# A nanobody against an acidic helical surface of a PhoU domain protein

A surface that mixes carboxylates with aliphatic side chains poses a chemical dilemma: covering the nonpolar groups is favorable, but stripping water from the charges beside them is costly. The helical site considered here, on a bacterial PhoU domain-containing protein, presented this problem to a nanobody (VHH).

Target sequence: MDPVTLETTIKVHLKEIRERLDHAASIARAAQTCAHTGDIEKGVEIALDIEQLIYEVNTLLNAASLVNRISKT

Starting nanobody sequence: QVQLVESGGALVQPGGSLRLSCAASGFTVSKNLVRWYRQAPGKEREWVATIRFLEGRTAYEDSVKGRFTISRDDARNTVYLQMNSLKPEDTAVYYCAKLVYDPATKEVYFSWGQGTQVTVSS

A model of the two together, with the target as the first chain:
């Protein structure tokens, strides 16, 4: 596979990981604030949106790791 | 922009059934977590059901378990709430909701539809 293509793919994966973690952090802050004002159940319910983002981060991390291994061969 | 439009609310007798629809635009229901809430007169909005992106997992508030089913139609970009064995206490305005993220401000907020009225009365 073309080295420039491998490098670009990894850069996109890393950018998409960072974007998702920023998004998850914002959700976590909103959930924590909600829980601290006494609405615990609502805080947990808001936090559920984080699960999808973490799943995608893990998938992207695995993909980037695989592409990086290929680039060394 | 994110928009949610609920429909299907009606007057039904106790024990009856009703299916609500939530037509979504500005996002894909199959890649996002979508929720149903309801608000009875004089009460705060309460969570009813959630359909999660991963594996289409569903969750329900205890009082509706076994009676309500949340589902989605990816081709129509629509989320449904099938309500069976309806009780007078299910009377409420039903809303679908999506948590929206603004990357510029790094804030989240719920986007709500206008709601659809469900009335269960003998």
């Amino acid at each position: 596979m073309d080295p420039v293509t491998l490098e670009t793919t990894i850069k996109v994966h890393l950018k998409e990981i960072r974007e998702r973690l920023d998004h998850a952090a914002s959700i976590a802050r909103a959930a924590q604030t909600c829980a601290h004002t006494g609405d615990i159940e609502k805080g947990v319910e808001i936090a559920l949106d984080i699960e999808q983002l973490i799943y995608e981060v893990n998938t992207l991390l695995n993909a980037a790791s695989l592409v990086n291994r290929i680039s060394k061969t | 922009q994110v928009q949610l439009v609920e429909s299907g609310g009606a007057l039904v007798q106790p024990g009856g059934s009703l299916r609500l629809s939530c037509a979504a635009s500005g996002f894909t229901v199959s890649k996002n977590l979508v929720r149903w809430y309801r608000q009875a007169p004089g009460k705060e909005r309460e969570w009813v059901a959630t359909i999660r992106f991963l594996e289409g997992r569903t969750a329900y508030e205890d009082s509706v378990k076994g009676r309500f089913t949340i589902s989605r139609d990816d081709a129509r970009n629509t989320v449904y709430l099938q309500m069976n064995s309806l009780k007078p206490e299910d009377t409420a305005v039903y809303y679908c909701a999506k948590l929206v993220y603004d990357p510029a401000t790094k804030e989240v907020y719920f986007s709500w539809g206008q709601g659809t009225q469900v009335t269960v009365s003998s």

All structures and binding outcomes described here were computed rather than measured. A script chose the mutations, and each variant was built on the running best and compared with it. Mutations always refer to the binder, and numbering runs sequentially along each chain instead of following an antibody scheme.

## 1. L54S+K106Q

In the starting binder, L54 of CDR2 grazed target Y55, while K106 of CDR3 formed a salt bridge with target D22 and a backbone hydrogen bond to S26. The double mutation was predicted to be neutral for binding, and the starting design remained the running best.

S54 made no lasting contact. Q106 gave up the salt bridge, but its backbone bonded to target S26 and R29. Such bonds do not require a particular side chain, which may explain the tolerance.

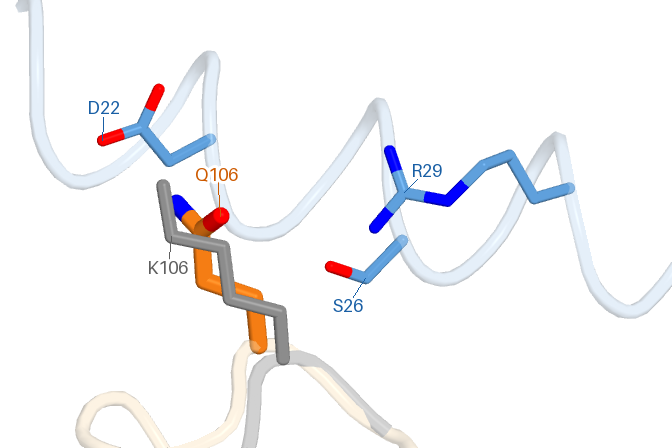
K106Q near target D22, S26 and R29, with the old side chain in gray, the new one in orange and target residues in blue. Dashes in these pictures mark polar contacts in a single prediction; a bond that most other predictions lack is treated as absent in the text.

## 2. F53W

Binder F53, in CDR2, rested against target Q52. With tryptophan there, the nanobody was expected to hold the target about as tightly as before, and the mutation was not kept.

W53 reached target Y55 as well as Q52, and binder Y101 and K106 gained packing against target D22. The added contact apparently brought little net benefit.

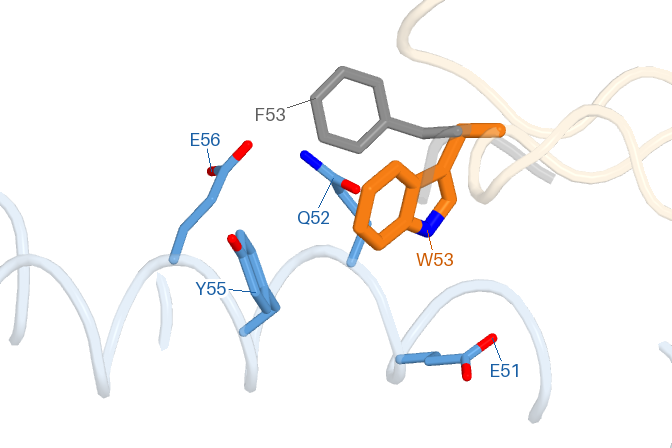
F53W beside target E51, Q52, Y55 and E56.

## 3. L33A+Y101W

L33 of CDR1 lay against target L48 and D49, and Y101 of CDR3 against target H23 and S26. Introducing L33A+Y101W raised predicted binding, and this variant became the running best.

A33 only brushed target D49, while W101 packed against target D22 and H23 and hydrogen-bonded to S26. Withdrawing a nonpolar side chain from a carboxylate may have helped, as may the new hydrogen bond. This comparison alone could not separate the two.

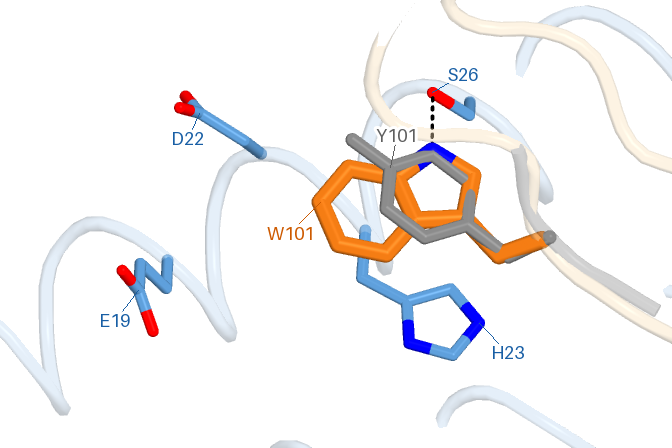
Y101W beside target E19, D22, H23 and S26.

## 4. F53W+W101Y

This variant enlarged F53, which now touched target Q52 and Y55, and restored tyrosine in place of W101, which contacted target D22, H23 and S26. Its modelled affinity rose above that of the running best, and both mutations were carried forward.

W53 packed against target Q52, and Y101 against target D22, H23 and S26. Binder R52 left target E51 to form a salt bridge with E45 and a hydrogen bond to its backbone, and binder K106 gained packing against target D22. The design differed from the neutral variant 2 only by L33A, so alanine appeared beneficial, at least alongside W53. It perhaps gave R52 room to move.

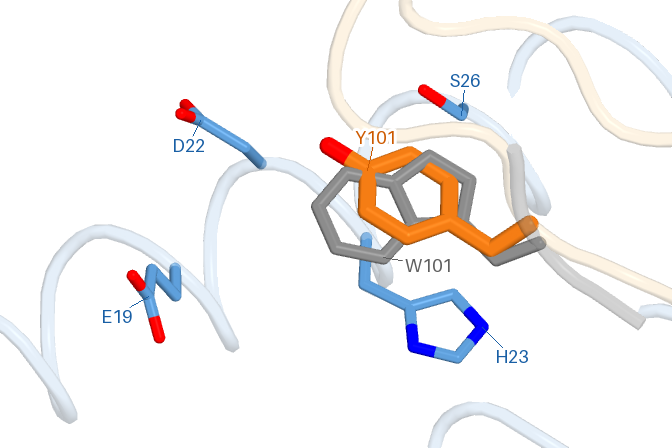
W101Y beside target E19, D22, H23 and S26.

## 5. W53K

The indole of binder W53, which leaned on target Q52, was replaced by lysine. In a word, the prediction was better, and the new running best carried L33A+W53K on the preceding design's framework.

K53 preserved the packing against target Q52 and added a salt bridge to E56. Lysine probably suited this position because its methylene groups could stand in for the ring while its amine reached a nearby carboxylate.

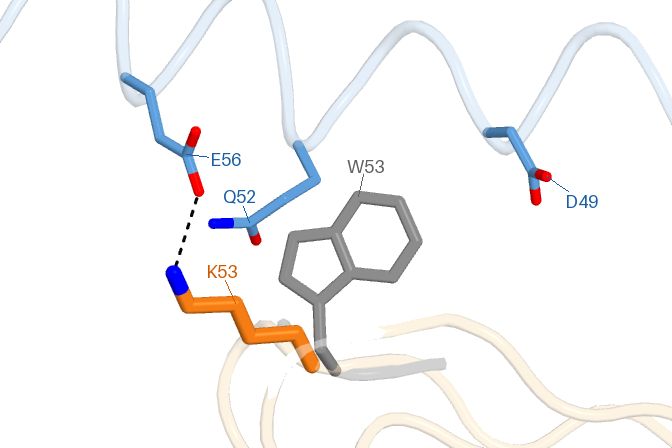
W53K near target D49, Q52 and E56.

## 6. R35L+R52L

Binder R35 of CDR1 and R52 of CDR2 each formed salt bridges with target E45 and D49 and hydrogen-bonded to the E45 backbone. They also packed against target E45 and L48, respectively. The computed verdict on changing both to leucine was a large loss, and the variant was discarded.

No reliable binding pose emerged. Leucine offers neither charge nor a side-chain hydrogen-bond donor, so the two target carboxylates presumably lost their main partners.

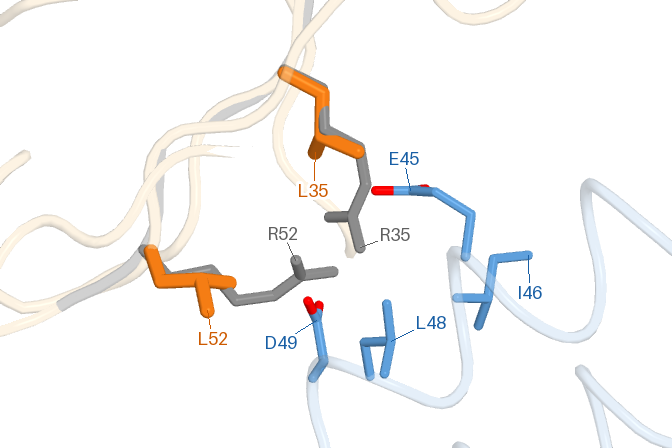
R35L+R52L laid onto the earlier design's pose, with target E45, I46, L48 and D49.

## 7. R35N+R52H

The same arginines, both paired with target E45 and D49, were changed to asparagine and histidine. This was predicted to be strongly destabilizing for binding, and the running best stood.

Again the complex could not be modelled with confidence. Polarity alone seemed insufficient, since both replacements are shorter than arginine and neither is reliably charged.

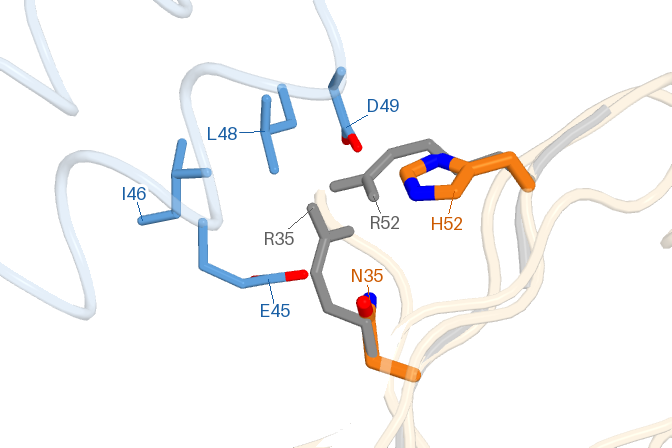
R35N+R52H superimposed on the earlier design's pose, with target E45, I46, L48 and D49.

## 8. R35Y

Here only R35, a partner of target E45 and D49, was mutated. Put simply, tyrosine was expected to make the binder hold far less tightly, and it was not adopted.

The variant had no well-defined placement on the target. This single mutation showed that R35 mattered in its own right, probably because a neutral phenol cannot replace a guanidinium group shared between two carboxylates.

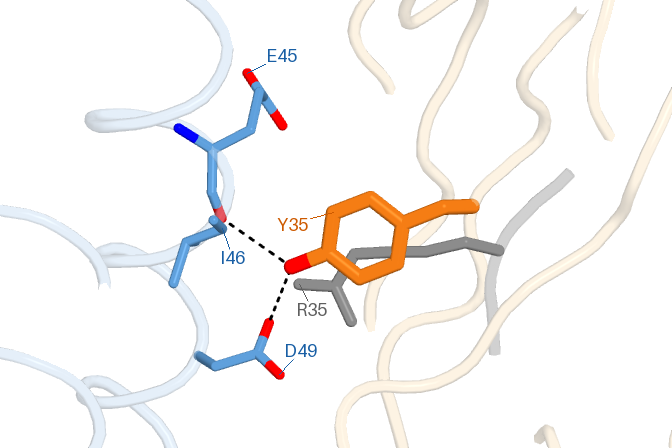
R35Y near target E45, I46 and D49.

## 9. T50R+E107W

T50 of CDR2 hydrogen-bonded to target E45, while E107 of CDR3 made only glancing contact with target S26. Introducing T50R+E107W sharply lowered predicted binding, leaving the running best unchanged.

R50 formed a salt bridge with target E45 and packed against L48, whereas W107 found no stable partner. Binder R52 lost its own contacts with those two target residues and turned to E51. New contacts from binder Y37 to target E45 and binder L99 to target I27 did not compensate. R50 may have displaced a better-placed arginine, although a cost from W107 could not be excluded.

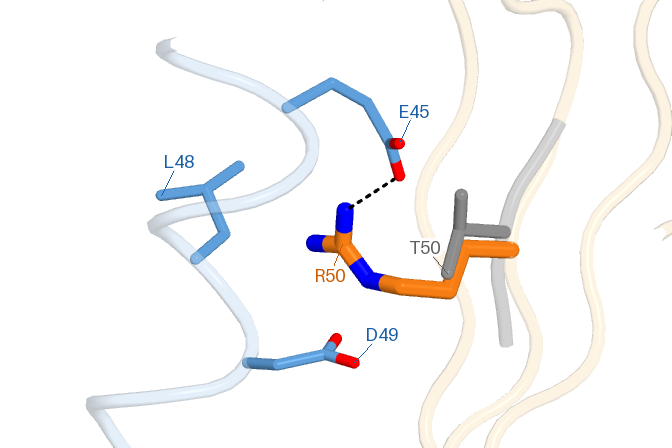
T50R near target E45, L48 and D49.

## 10. L99I

L99 of CDR3, in light contact with target I27, I46 and D49, was exchanged for its isomer. The modelled affinity sank far below that of the running best, so leucine stayed.

I99 packed against target I46, and the contacts did not explain so large a drop. Branching at the β-carbon may have fitted this part of the loop poorly.

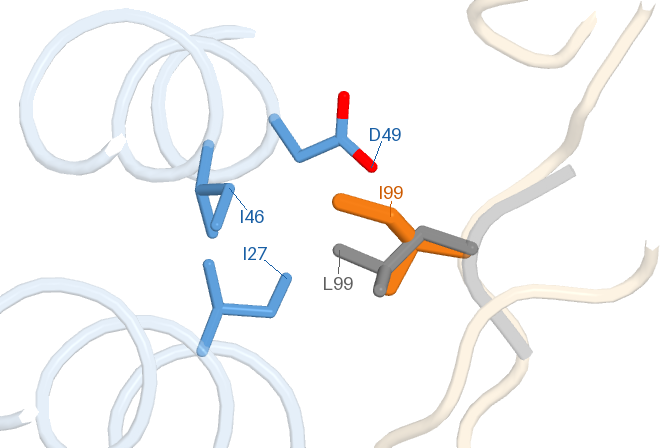
L99I near target I27, I46 and D49.

## 11. V108T

V108 of CDR3 sat against target S26 and I27, and threonine replaced one of its methyl groups with a hydroxyl. The prediction was, in short, much worse, and valine was retained.

T108 kept that packing and hydrogen-bonded to target S26, while binder Y37 gained contact with target K42. However, the hydrogen bonds from the binder's K106 backbone to target S26 and from binder W47 to target E45 disappeared. The hydroxyl may have competed for S26 while being costly to bury beside I27.

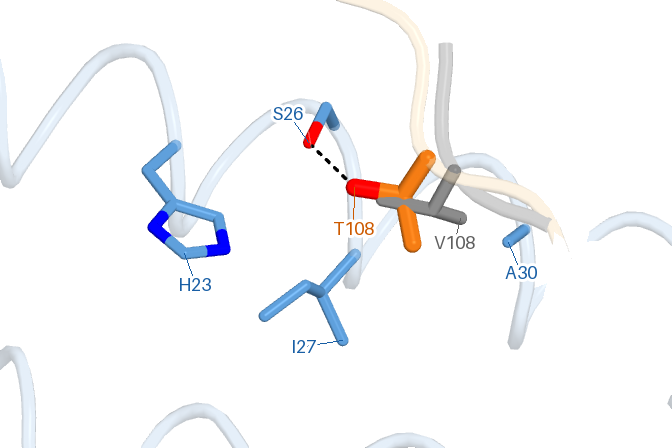
V108T among target H23, S26, I27 and A30.

## 12. L99Q

Binder L99, which skimmed target I27, I46 and D49, was changed to glutamine. The computed verdict was a heavy loss, and the mutation was dropped.

Q99 hydrogen-bonded to target D49, but binder R52 lost its bonds to target E45, and binder K106 its packing against target D22. Together with L99I, this suggested that the position depended on both the shape and the nonpolar character of leucine.

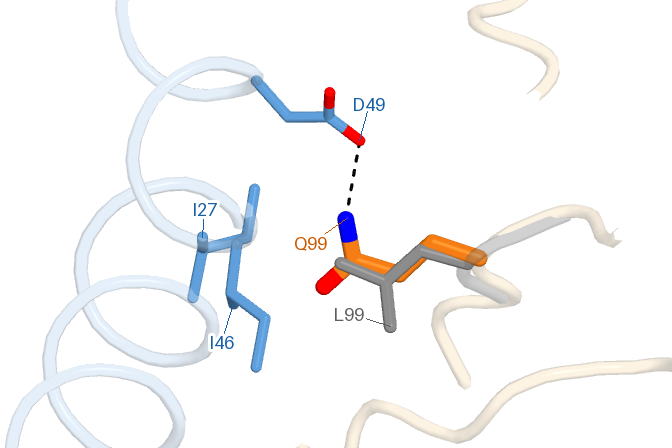
L99Q near target I27, I46 and D49.

## 13. A33G+R52Y

Binder A33 lay at the edge of target D49, while binder R52 bridged target E45 and D49 and packed against L48. The paired mutations were predicted to destabilize binding severely and were not carried forward.

G33 stayed in marginal contact with target D49. Y52 retained the hydrogen bond to the target E45 backbone and the L48 packing, but neither salt bridge. Binder W47 lost its hydrogen bond to target E45, and binder L99 gained packing against target I27. The missing charge was a plausible cause, though the flexibility of glycine may have contributed.

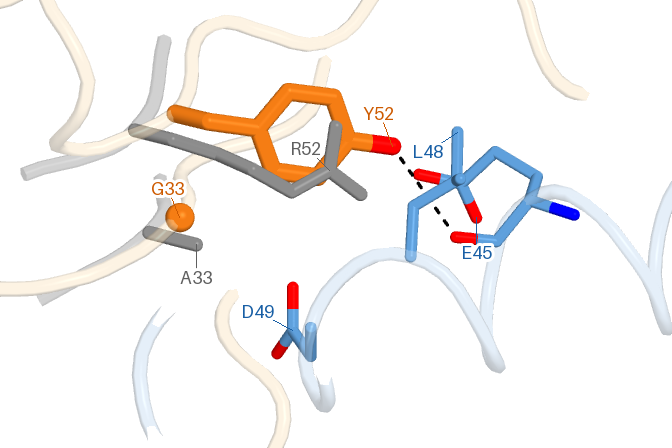
A33G+R52Y near target E45, L48 and D49.

## 14. K53Y+R57Y

In CDR2, K53 and R57 formed salt bridges with target E56 and E51, respectively, and K53 also touched target Q52. With tyrosine at both positions, the binder was expected to hold less tightly, and the running best was kept.

Y53 still packed against target Q52, but Y57 scarcely reached target E51, and both salt bridges were gone. Binder K106 also lost packing against target D22. The decline was milder than in variants lacking R35 or R52, suggesting that these ion pairs played a supporting role.

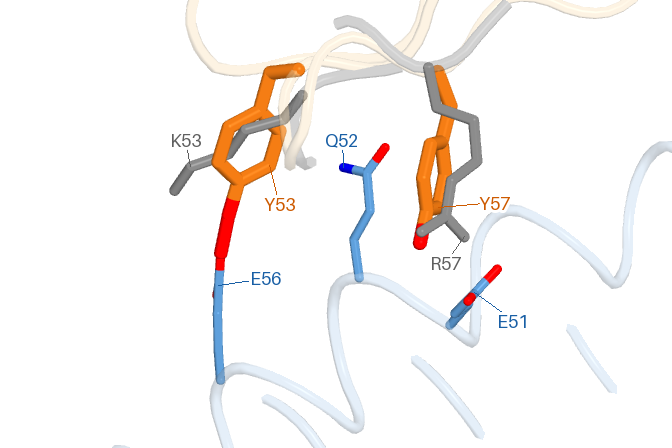
K53Y+R57Y near target E51, Q52 and E56.

## 15. A33H+R52Y

Histidine replaced A33, which lightly touched target D49, and tyrosine again replaced R52, the partner of target E45, L48 and D49. Introducing the pair greatly lowered predicted binding, and neither mutation was kept.

Unlike variant 13, this one yielded no trustworthy pose. Because the two differed only at position 33, the bulk of histidine may have compounded the loss of arginine.

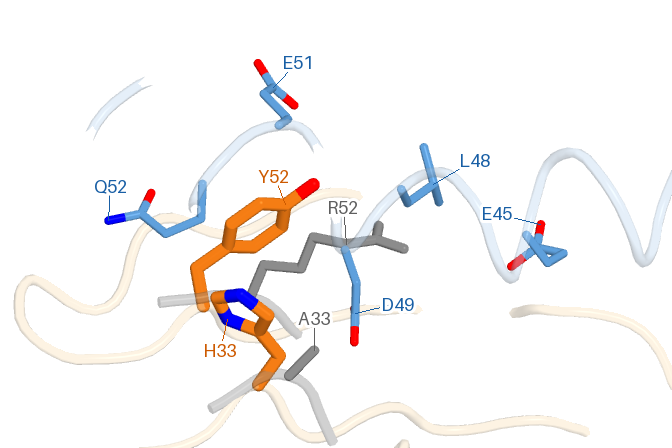
A33H+R52Y near target E45, L48, D49, E51 and Q52.

## 16. R35Y+V108L

This variant altered R35, which engaged target E45 and D49, and V108, which covered target S26 and I27. Its computed affinity fell far below that of the running best, and it was set aside.

The binding geometry was too uncertain to interpret. R35Y alone had produced a similar result, so little could be learned about leucine at position 108.

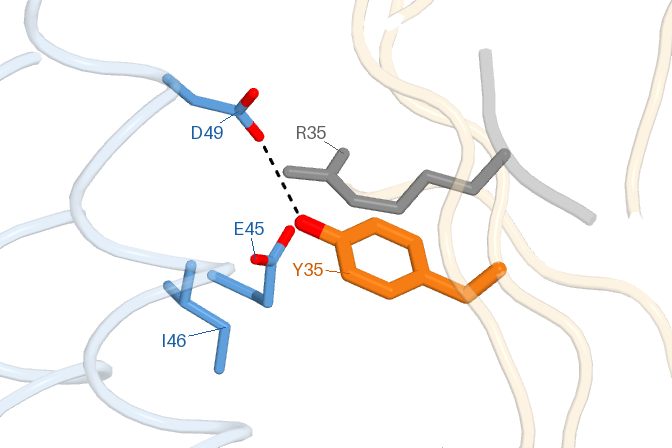
R35Y beside target E45, I46 and D49.

## 17. L54I

Binder L54, in loose contact with target E51, Q52 and Y55, became isoleucine. In a word, the prediction was neutral, and the running best remained in place.

I54 packed against target Q52 without evident benefit. As serine had also been tolerated in variant 1, this position seemed to contribute little.

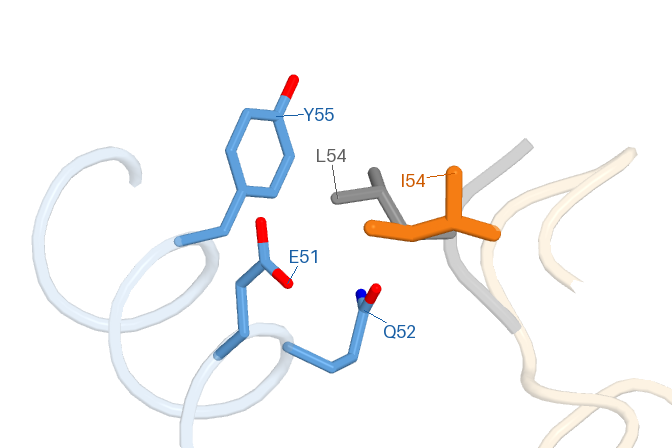
L54I near target E51, Q52 and Y55.

## What the predictions favored

The best design overall was variant 5, which differed from the start by L33A+F53K. It was predicted to bind far better than the starting nanobody, although its modelled interface was only moderately confident.

Final nanobody sequence: QVQLVESGGALVQPGGSLRLSCAASGFTVSKNAVRWYRQAPGKEREWVATIRKLEGRTAYEDSVKGRFTISRDDARNTVYLQMNSLKPEDTAVYYCAKLVYDPATKEVYFSWGQGTQVTVSS

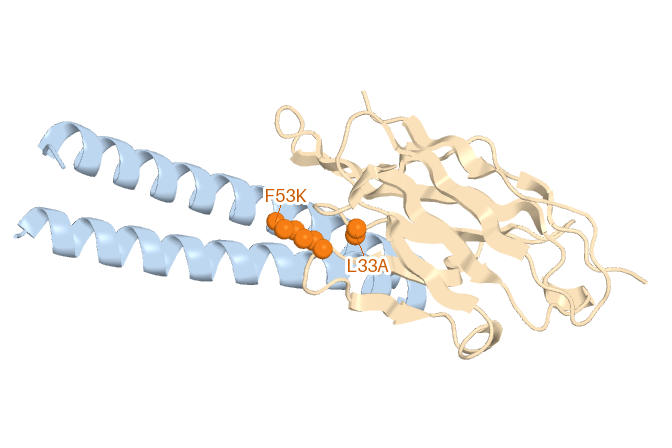
The final complex, with the target in pale blue, the binder in pale orange and the side chains changed by L33A+F53K as orange spheres.

The predictions favored well-placed positive charge. At the center, binder R35 and R52 both paired with target E45 and D49, supported by hydrogen bonds from binder W47 and T50 to E45. The evidence was most direct for R35, since R52 was never mutated alone. A small alanine was preferred at binder position 33. Further out, binder K53 and R57 paired with target E56 and E51, while binder position 54 tolerated change.

In CDR3, the predictions favored leucine at position 99 and the nonpolar valine at 108. Alongside these, binder Y101 covered target D22, H23 and S26, binder F110 covered target I46, and the binder's K106 backbone bonded to target S26 and R29.

The models argued against replacing the central arginines with neutral residues and, less certainly, against crowding them with another at position 50. They also disfavored β-branching at 99 and polar groups at 99 or 108. On this surface, a new hydrogen bond or salt bridge brought no predicted benefit when it came at the expense of the existing network.